Replacements in a minibinder against ResA

The target is the thiol-disulfide oxidoreductase ResA from Sulfurospirillum, a thioredoxin-like protein. The site runs from the loops around its Cys-Pro-Pro-Cys motif, past a strand, to the acidic face of its last helix. All structures and binding outcomes here are computed predictions, with no measurements behind them.

Target sequence: MKFWFALFIASSMLFFNGCSSDKKKTEAKSEKVQEEVKNEKIILQDVSGKEIVVTPLEKGFSFSGYENKVVLVNFFATWCPPCKAEIPHLNNLQEKYKDNFVIISVLLEENKSNEEISNFMKYNNIHYIITNGIENFKLAQRVGGVKNIPLMFLYDKEGKYSTHYVGAIPEEMIDADIKKVL

Starting binder sequence: QIDYDEFFRLFYAIIQSYYVPPDDDEEEEYYRNFQGNFEEYYRQYRDRYEDFFRENFSEEGLQQLARELRRAGGRLSYEEFVRLFRRYRRRQ

In silico complex, binder last:
């Protein structure tokens, strides 16, 4: 009667080491990458190439050059009819509060040149900031994803999230919210 | 007497029509999200803006606005909606 236990012990040891190491490495790497993306600064560029550094906060964002201002972030596209219908209302809000308020309109279109966007701004009489480039989509992801437009986010003078607007609403309702955070 | 709950259901449904999906392939997901979130979002709008509407509209003005929105059947452009909104609010 010959039972050799050495073959069973060697087989068990090899399986344990391979599986355990690979799973821990993959989970740790994925978790670290997600955290780094969450904390990554986003560098928006307006149509002139001026940078706006967006720094994540616990409950909002800081926008370089616009500290101590109420910020309305507006996700839009040039083909979007309700986005275009909002333009005169956004102009009115920007003019009304210009020293204490900034509109940053974040274009969600790929392959638009700054010249094309500048022409769109002239044709539509736009008096607020439009940003262009791939970093716009990083900001869209950071706010939880933008599936439909227009989508607007209001931040107070400390960069804290105040509210958001799903779809186009009358400027008087946005105006009431700006007044609450001035 | 105006029922603000019924008004905000109508109001929110109309402003959601100004929320354009990115393409046709995502249209089914858009309608699913709309149905799943409607009850929550219209109440958030009601809770946030009921005082605004009480301050800026008489009961008669809100009833007239609601009647116009129902008659349109949710087929208003944003500019048409804003014109009705401004027509029936209190004088400045």
């Amino acid at each position: 009667m010959k039972f050799w236990f050495a073959l069973f012990i060697a087989s068990s040891m090899l399986f344990f080491n391979g599986c355990s190491s690979d799973k821990k490495k993959t989970e740790a790497k994925s978790e670290k990458v997600q955290e780094e993306v969450k904390n990554e600064k986003i560098i928006l560029q307006d149509v002139s190439g001026k940078e706006i550094v967006v720094t994540p906060l616990e409950k909002g964002f800081s926008f370089s050059g616009y500290e101590n201002k109420v910020v309305l972030v507006n996700f839009f596209a040039t083909w979007c009819p309700p986005c275009k219908a909002e333009i005169p209302h956004l102009n009115n809000l920007q003019e009304k509060y210009k020293d204490n308020f900034v509109i940053i309109s974040v274009l969600l279109e790929e392959n638009k040149s700054n010249e094309e966007i500048s022409n769109f701004m002239k044709y539509n009489n736009i008096h607020y900031i439009i940003t262009n480039g791939i970093e716009n989509f990083k900001l869209a992801q950071r706010v939880g994803g933008v599936k439909n437009i227009p989508l607007m986010f209001l931040y107070d003078k400390e960069g804290k999230y105040s509210t958001h607007y799903v779809g186009a609403i009358p400027e008087e309702m946005i105006d009431a919210d700006i007044k609450k955070v001035l | 007497q105006i029922d603000y709950d019924e008004f905000f259901r109508l109001f929110y449904a109309i402003i959601q029509s100004y929320y354009v999906p990115p393409d046709d392939d995502e249209e089914e997901e858009y309608y699913r999200n709309f149905q799943g979130n409607f009850e929550e979002y219209y109440r958030q709008y009601r809770d946030r803006y009921e005082d605004f509407f009480r301050e800026n509209f008489s009961e008669e003005g809100l009833q007239q606005l609601a009647r116009e929105l129902r008659r349109a059947g949710g087929r208003l452009s944003y500019e048409e909606f804003v014109r009705l909104f401004r027509r029936y609010r209190r004088r400045q």

Each variant is built on the incumbent, the best design so far, and compared with it. Replacements are always in the binder.

1. p.Tyr41Gln alters a helix 2 residue with no steady target contact. According to the structural model, binding increases. Gln41 makes no steady contact either, so the interface does not explain the gain. This variant becomes the incumbent.

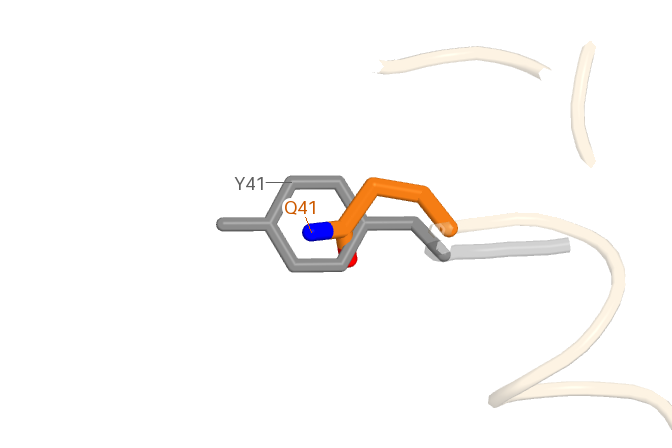
The p.Tyr41Gln site, with the old side chain gray and the new one orange; target residues, blue in the close-ups, are too distant to appear here. Only one of the repeated predictions is pictured each time, with dashes for its possible hydrogen bonds; a bond that most other predictions lack is treated as absent in the text.

2. p.Arg86Gln replaces a helix 4 arginine that forms salt bridges with target Glu171 and Glu172. The variant is predicted to be a much weaker binder and is dropped. Gln86 keeps only a hydrogen bond to Glu172, suggesting that a neutral amide cannot substitute for positive charge beside this acidic pair.

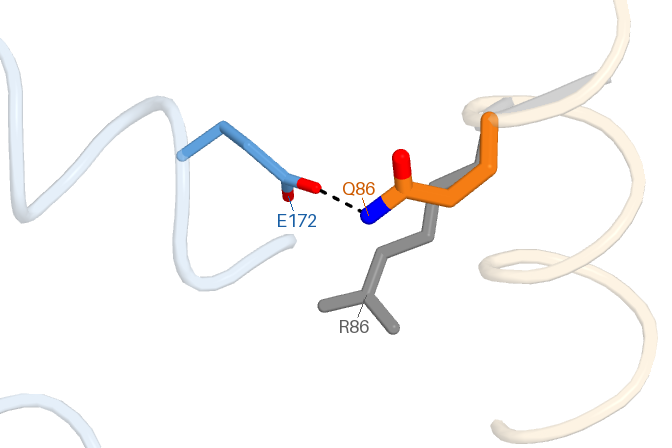
p.Arg86Gln beside target Glu172, with the old binder laid onto the new pose.

3. p.Phe85Met changes a helix 4 ring that rests on target Pro170, Glu172 and Met173. With this replacement, the binder is expected to bind worse, and the incumbent stays. Met85 reaches Pro170 and Met173 but not Glu172, and contacts rearrange elsewhere. A flexible chain probably covers this patch less well than a broad ring.

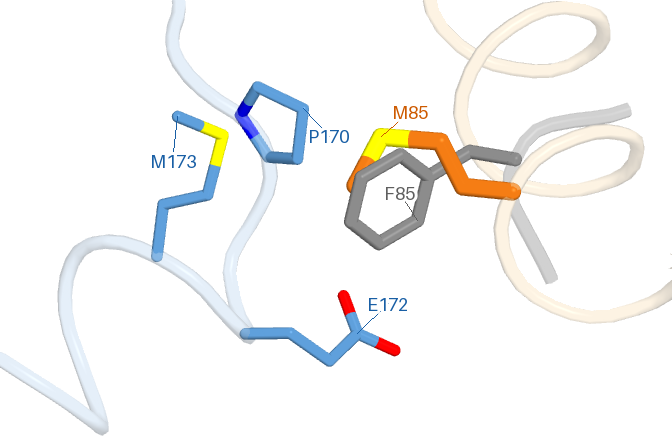
p.Phe85Met with target Pro170, Glu172 and Met173.

4. p.Tyr19Leu + p.Glu26Leu + p.Phe52Ile + p.Arg86Lys spans several regions. Loop residue Tyr19 lies against target Asn148 to Pro150, Val166 and Gly167; in helix 2, Glu26 has no steady partner and Phe52 covers target Glu172, Met173 and Ala176; Arg86 pairs with the target glutamates. Predicted affinity declines sharply, and the variant is discarded. No reliable bound arrangement emerges, so the loss cannot be traced to any one replacement.

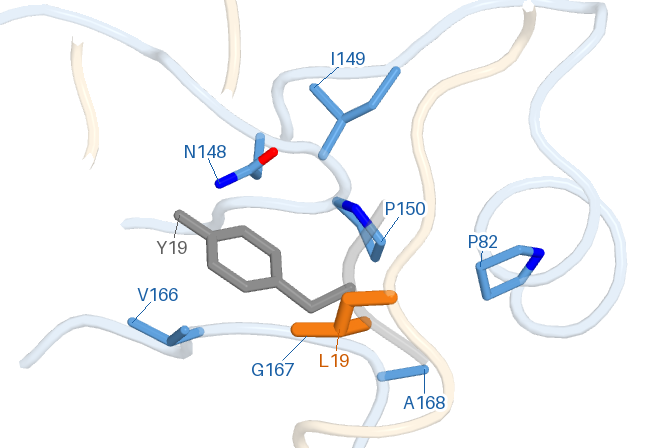
p.Tyr19Leu near target Asn148, Ile149, Pro150 and Val166, with the variant laid onto the earlier pose.

5. p.Tyr78His replaces a helix 4 tyrosine that touches target Ala85, Glu86, His89, Ala168 and Ile169 and hydrogen-bonds to the Ile169 backbone. It produces far looser modelled binding and is not kept. His78 retains only Ala85 and Ala168; its smaller, more polar ring likely fills the space between the target's helix and loop poorly.

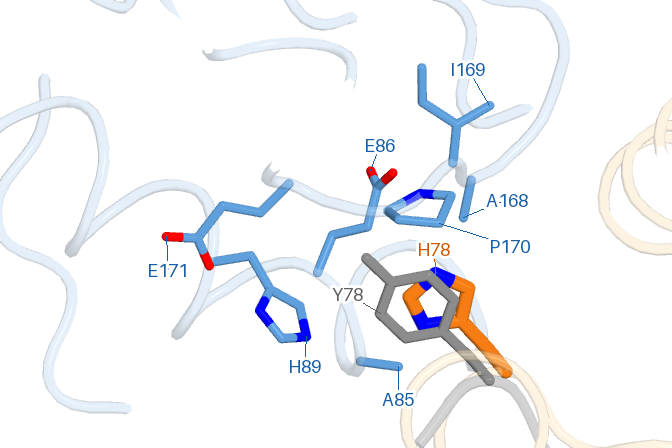
p.Tyr78His among target Ala85, Glu86, His89, Ala168 and Ile169.

6. p.Tyr19Ala removes the loop ring lying against target Asn148 to Pro150, Val166 and Gly167. Per the model, binding moves neither up nor down appreciably, so the incumbent stands. Ala19 touches only Asn148, while binder Val20 picks up target Cys80 and Ile149. The ring appears dispensable, perhaps because its neighbor compensates.

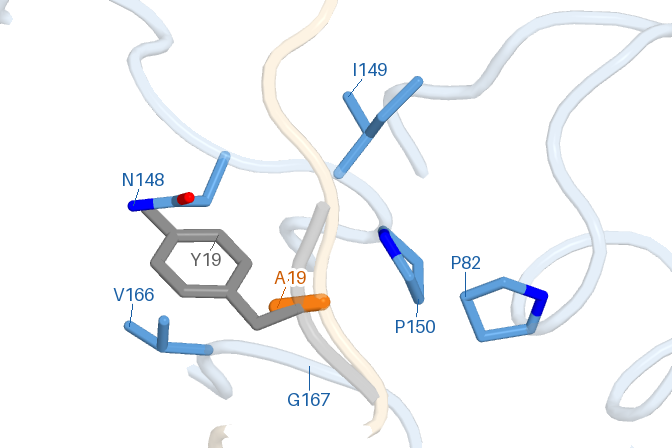
p.Tyr19Ala with target Asn148, Ile149, Pro150, Val166 and Gly167.

7. In p.Asp23Val + p.Tyr45Leu + p.Tyr49Ser + p.Glu79Phe, loop residue Asp23 starts without a steady contact, and helix 4 Glu79 grazes target Ala85 and His89. On helix 2, Tyr45 hydrogen-bonds to the target Val166 backbone, while Tyr49 lies on target Met173 and hydrogen-bonds to Asp177. The structural model indicates greatly decreased binding, and the set is rejected. The complex cannot be placed with confidence. Losing both tyrosines is a plausible cause, but neither is tested alone.

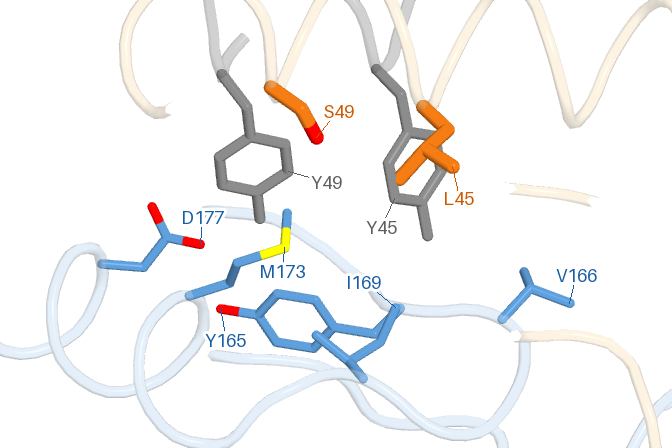
p.Tyr45Leu + p.Tyr49Ser near target Val166, Met173 and Asp177.

8. p.Pro22Leu changes a loop proline that sits against target Trp79. The variant is a stronger predicted binder and becomes the incumbent. Leu22 contacts target Trp79, Leu108, Val146, Lys147 and Ile149, and forms a backbone-to-backbone hydrogen bond with Lys147. Leucine probably helps both by reaching into this hydrophobic pocket and by supplying the backbone NH that proline lacks.

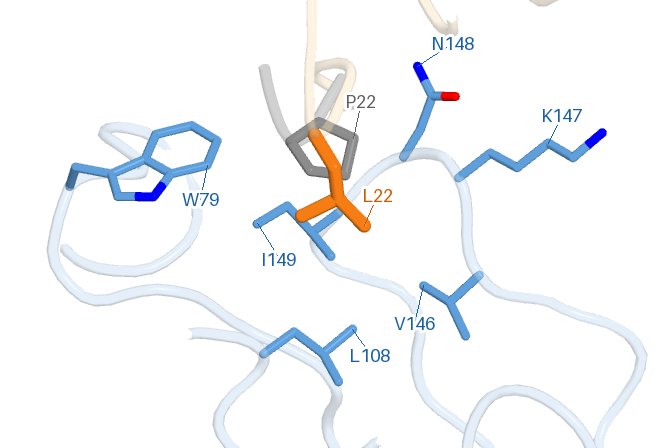
p.Pro22Leu among target Trp79, Leu108, Val146, Lys147 and Ile149.

9. p.Glu26Ala + p.Glu28Leu + p.Tyr30Leu + p.Val82Pro involves helices 2 and 4. Glu26 now leans on target Lys147, Glu28 has no steady contact, Tyr30 rests on target Asn148, and Val82 brushes target His89. With these replacements, the binder is expected to bind much worse, so none is kept. Ala26 still meets Lys147, but Leu30 only skims Asn148. Proline may also distort helix 4, though the effects cannot be separated.

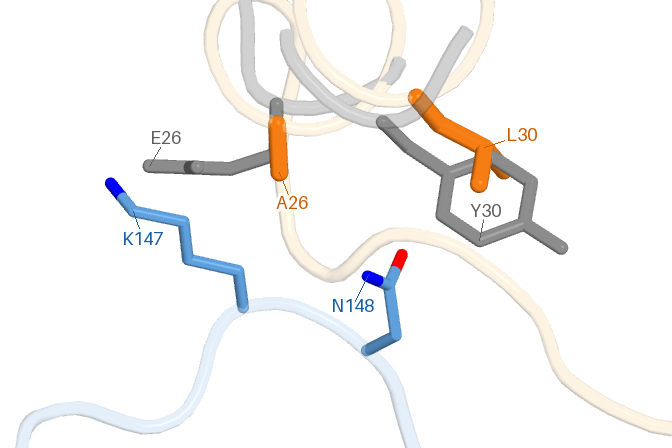
p.Glu26Ala + p.Tyr30Leu beside target Lys147 and Asn148.

10. p.Gln16Asp + p.Tyr18Met + p.Pro21Glu + p.Tyr49His centers on the loop after helix 1. Gln16 grazes target Val166, Tyr18 touches and pairs backbones with target Ala168, Pro21 lightly meets target Trp79, Lys147 and Asn148, and Tyr49 holds target Met173 and Asp177. Computed affinity declines steeply, leaving the incumbent in place. The binder shifts on the target; Met18 preserves the backbone bond, but His49 loses Asp177. That loss may contribute, as may adding acids to an already acidic binder.

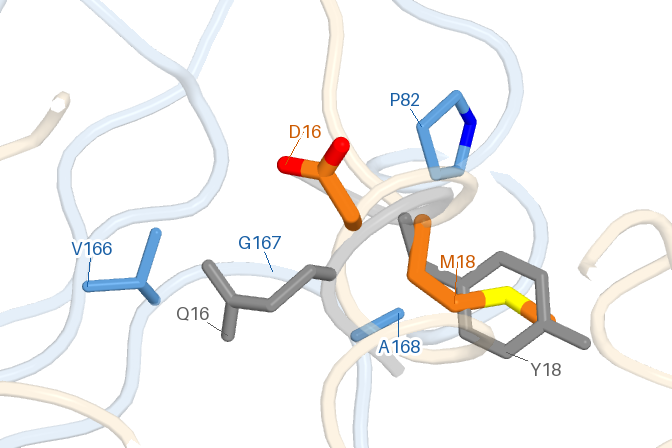
p.Gln16Asp + p.Tyr18Met near target Val166, Gly167 and Ala168.

11. p.Tyr78Phe removes the hydroxyl from the tyrosine that hydrogen-bonds to the target Ile169 backbone. It produces roughly equivalent modelled binding and is not adopted. Phe78 loses that bond and target Glu86, but keeps Ala85, His89, Ala168 and Ile169 and adds Pro170. Taken with the histidine result, this suggests that the large nonpolar ring matters more than the hydroxyl.

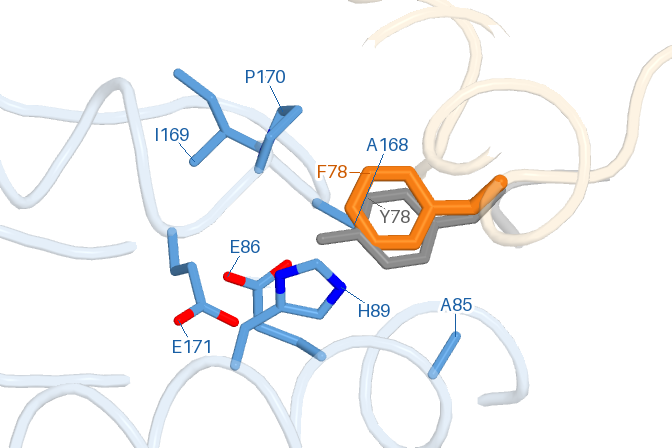
p.Tyr78Phe among target Ala85, His89, Ala168, Ile169 and Pro170.

12. p.Leu22Lys + p.Glu26Ala + p.Arg86Phe + p.Arg89His touches both ends of the interface. Leu22 occupies the pocket by target Trp79, Glu26 meets target Lys147, and both arginines pair with target Glu172, Arg86 also with Glu171. Per the model, binding moves far downward, and the variant is set aside. No dependable complex is obtained. Placing charge in a hydrophobic pocket and removing it from an acidic patch could both hurt, in unknown shares.

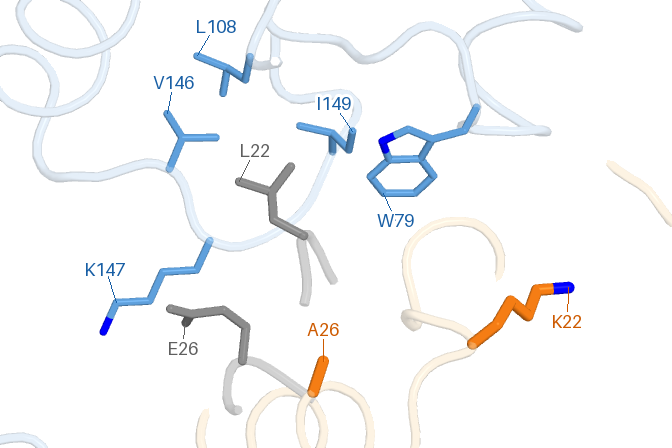
p.Leu22Lys + p.Glu26Ala near target Trp79, Val146, Lys147 and Ile149, with the variant laid onto the earlier pose.

13. p.Asn37Val alters a helix 2 residue without a steady target partner. According to the structural model, binding decreases, so Asn37 stays. Val37 also has no partner, while binder Leu22 loses target Trp79. Valine's modest helix propensity might act indirectly, but the contacts establish no cause.

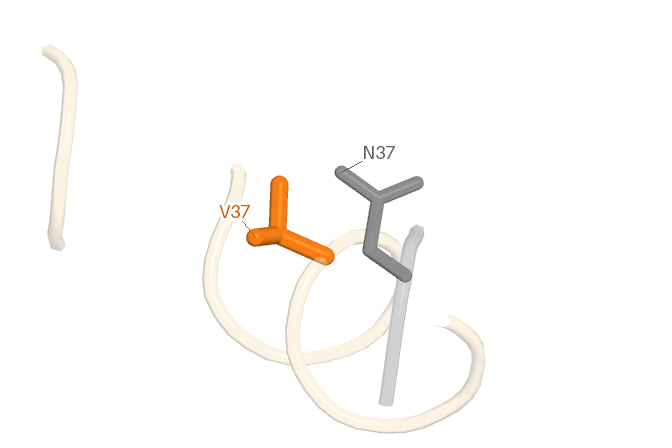
The p.Asn37Val site, with no target residue near enough to draw.

14. p.Ala13Lys changes a helix 1 residue that has no steady hold on the target. The variant is a weaker predicted binder and is dropped. Lys13 gains no contact; elsewhere, binder Glu26 forms a salt bridge with target Lys147, and binder Tyr19 leaves target Ile149 and Pro150. These shifts do not clearly explain the result.

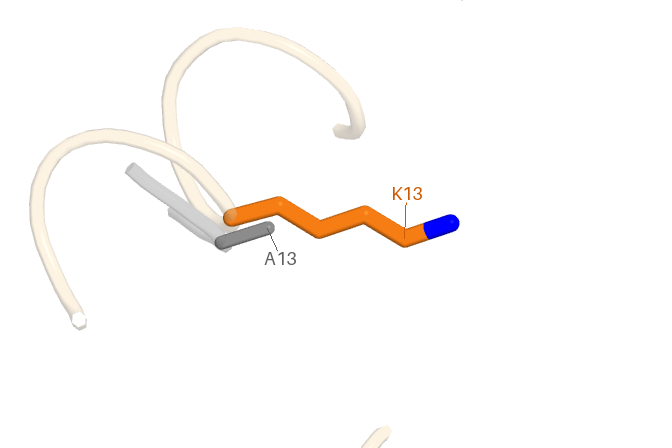
The p.Ala13Lys site, with no target residue in range.

15. p.Arg89Tyr replaces an arginine in the binder's tail that lies against target Glu172 and forms a salt bridge with it. The binder is expected to bind about equally well, and the incumbent remains. Tyr89 keeps the packing without the charge pair, which seems expendable, perhaps because binder Arg86 already engages Glu172.

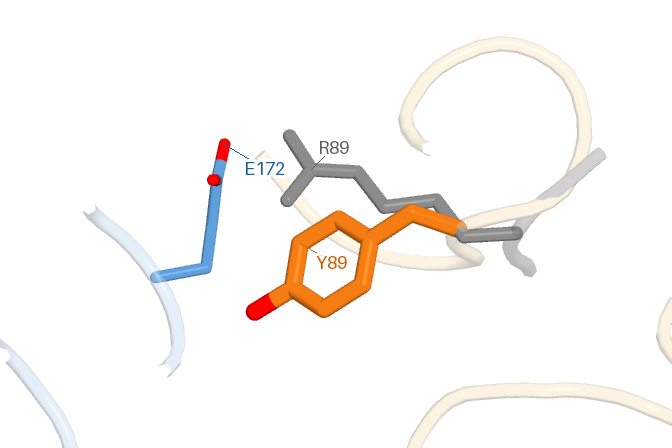
p.Arg89Tyr beside target Glu172.

16. p.Tyr18Phe + p.Tyr19Val + p.Pro21Val + p.Val82Ile alters the loop and helix 4. Tyr18 pairs with target Ala168, Tyr19 spreads over the neighboring target loops, Pro21 grazes target Trp79, Lys147 and Asn148, and Val82 brushes target His89. Predicted affinity improves, and the whole set enters the incumbent. Phe18 keeps the backbone bond, Val19 touches just target Asn148 and Val166, Val21 stays peripheral, and Ile82 reaches target Pro170. That added hydrophobic contact may help, but no replacement can be credited alone.

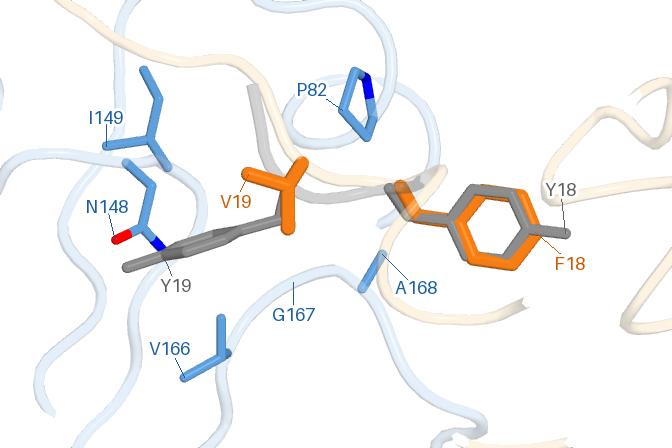
p.Tyr18Phe + p.Tyr19Val near target Asn148, Val166, Gly167 and Ala168, with the old binder laid onto the new pose.

17. p.Arg89Gln revisits the tail arginine paired with target Glu172. It produces essentially equivalent computed binding and is not carried forward. Gln89 hardly reaches Glu172, which suggests that even the packing here contributes little.

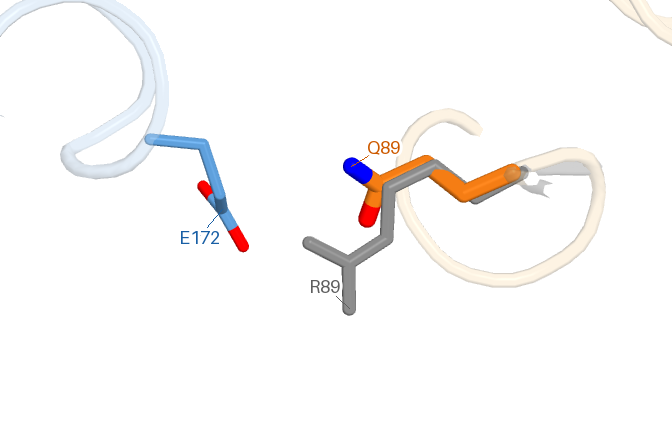
p.Arg89Gln beside target Glu172.

18. p.Tyr78Phe, now on the newer incumbent, again alters the ring bonded to the target Ile169 backbone. Per the model, binding stays about level, and Tyr78 is retained. Phe78 gives up the bond and target Glu86 but holds Ala85, His89, Ala168 and Ile169, again implying that the ring does most of the work.

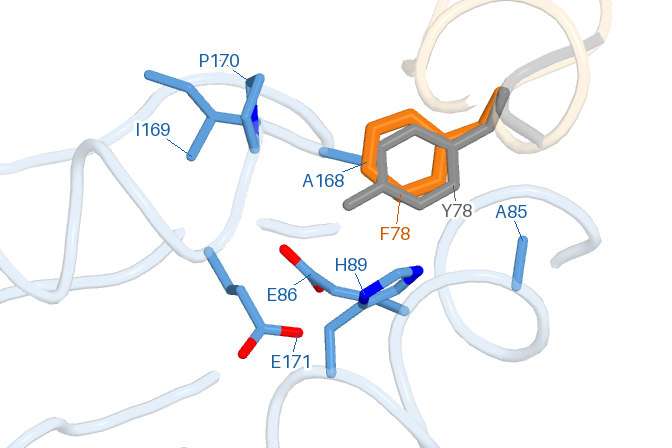
p.Tyr78Phe with target Ala85, Glu86, His89, Ala168 and Ile169.

The best design is variant 16, carrying p.Tyr18Phe + p.Tyr19Val + p.Pro21Val + p.Pro22Leu + p.Tyr41Gln + p.Val82Ile. It is predicted to bind far better than the starting design, with a confidently modelled interface.

Final binder sequence: QIDYDEFFRLFYAIIQSFVVVLDDDEEEEYYRNFQGNFEEQYRQYRDRYEDFFRENFSEEGLQQLARELRRAGGRLSYEEFIRLFRRYRRRQ

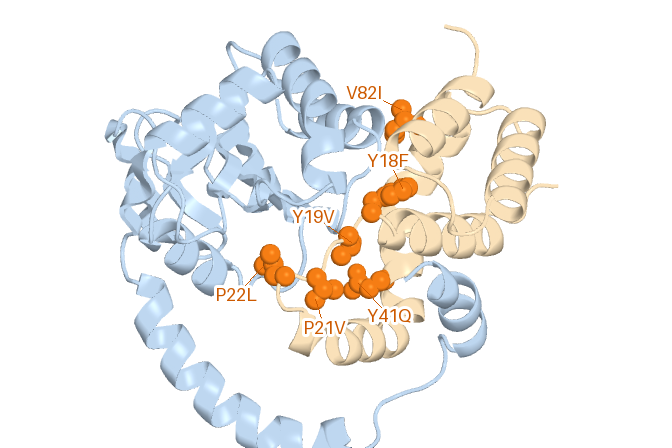
The final complex, with the target pale blue, the binder pale orange and side chains that differ from the start as orange spheres.

The predictions favor a binder loop that pairs its backbone, at positions 18, 20 and 22, with target Ala168, Ile149 and Lys147, and sets a leucine at 22 into the pocket by target Trp79. On helix 4, they favor tyrosine or phenylalanine at 78, phenylalanine at 85 over target Pro170, and arginine at 86 facing target Glu171 and Glu172. Binder Phe11, Tyr49, Phe52 and Phe53 surround target Met173, though none is tested alone. Binder position 19 tolerates a small side chain, and 89 needs no charge.

The predictions disfavor histidine at binder position 78, methionine at 85 and loss of the charge at 86. Combinations that disturb several established contacts mostly fare poorly, and even positions away from the interface can move predicted binding either way.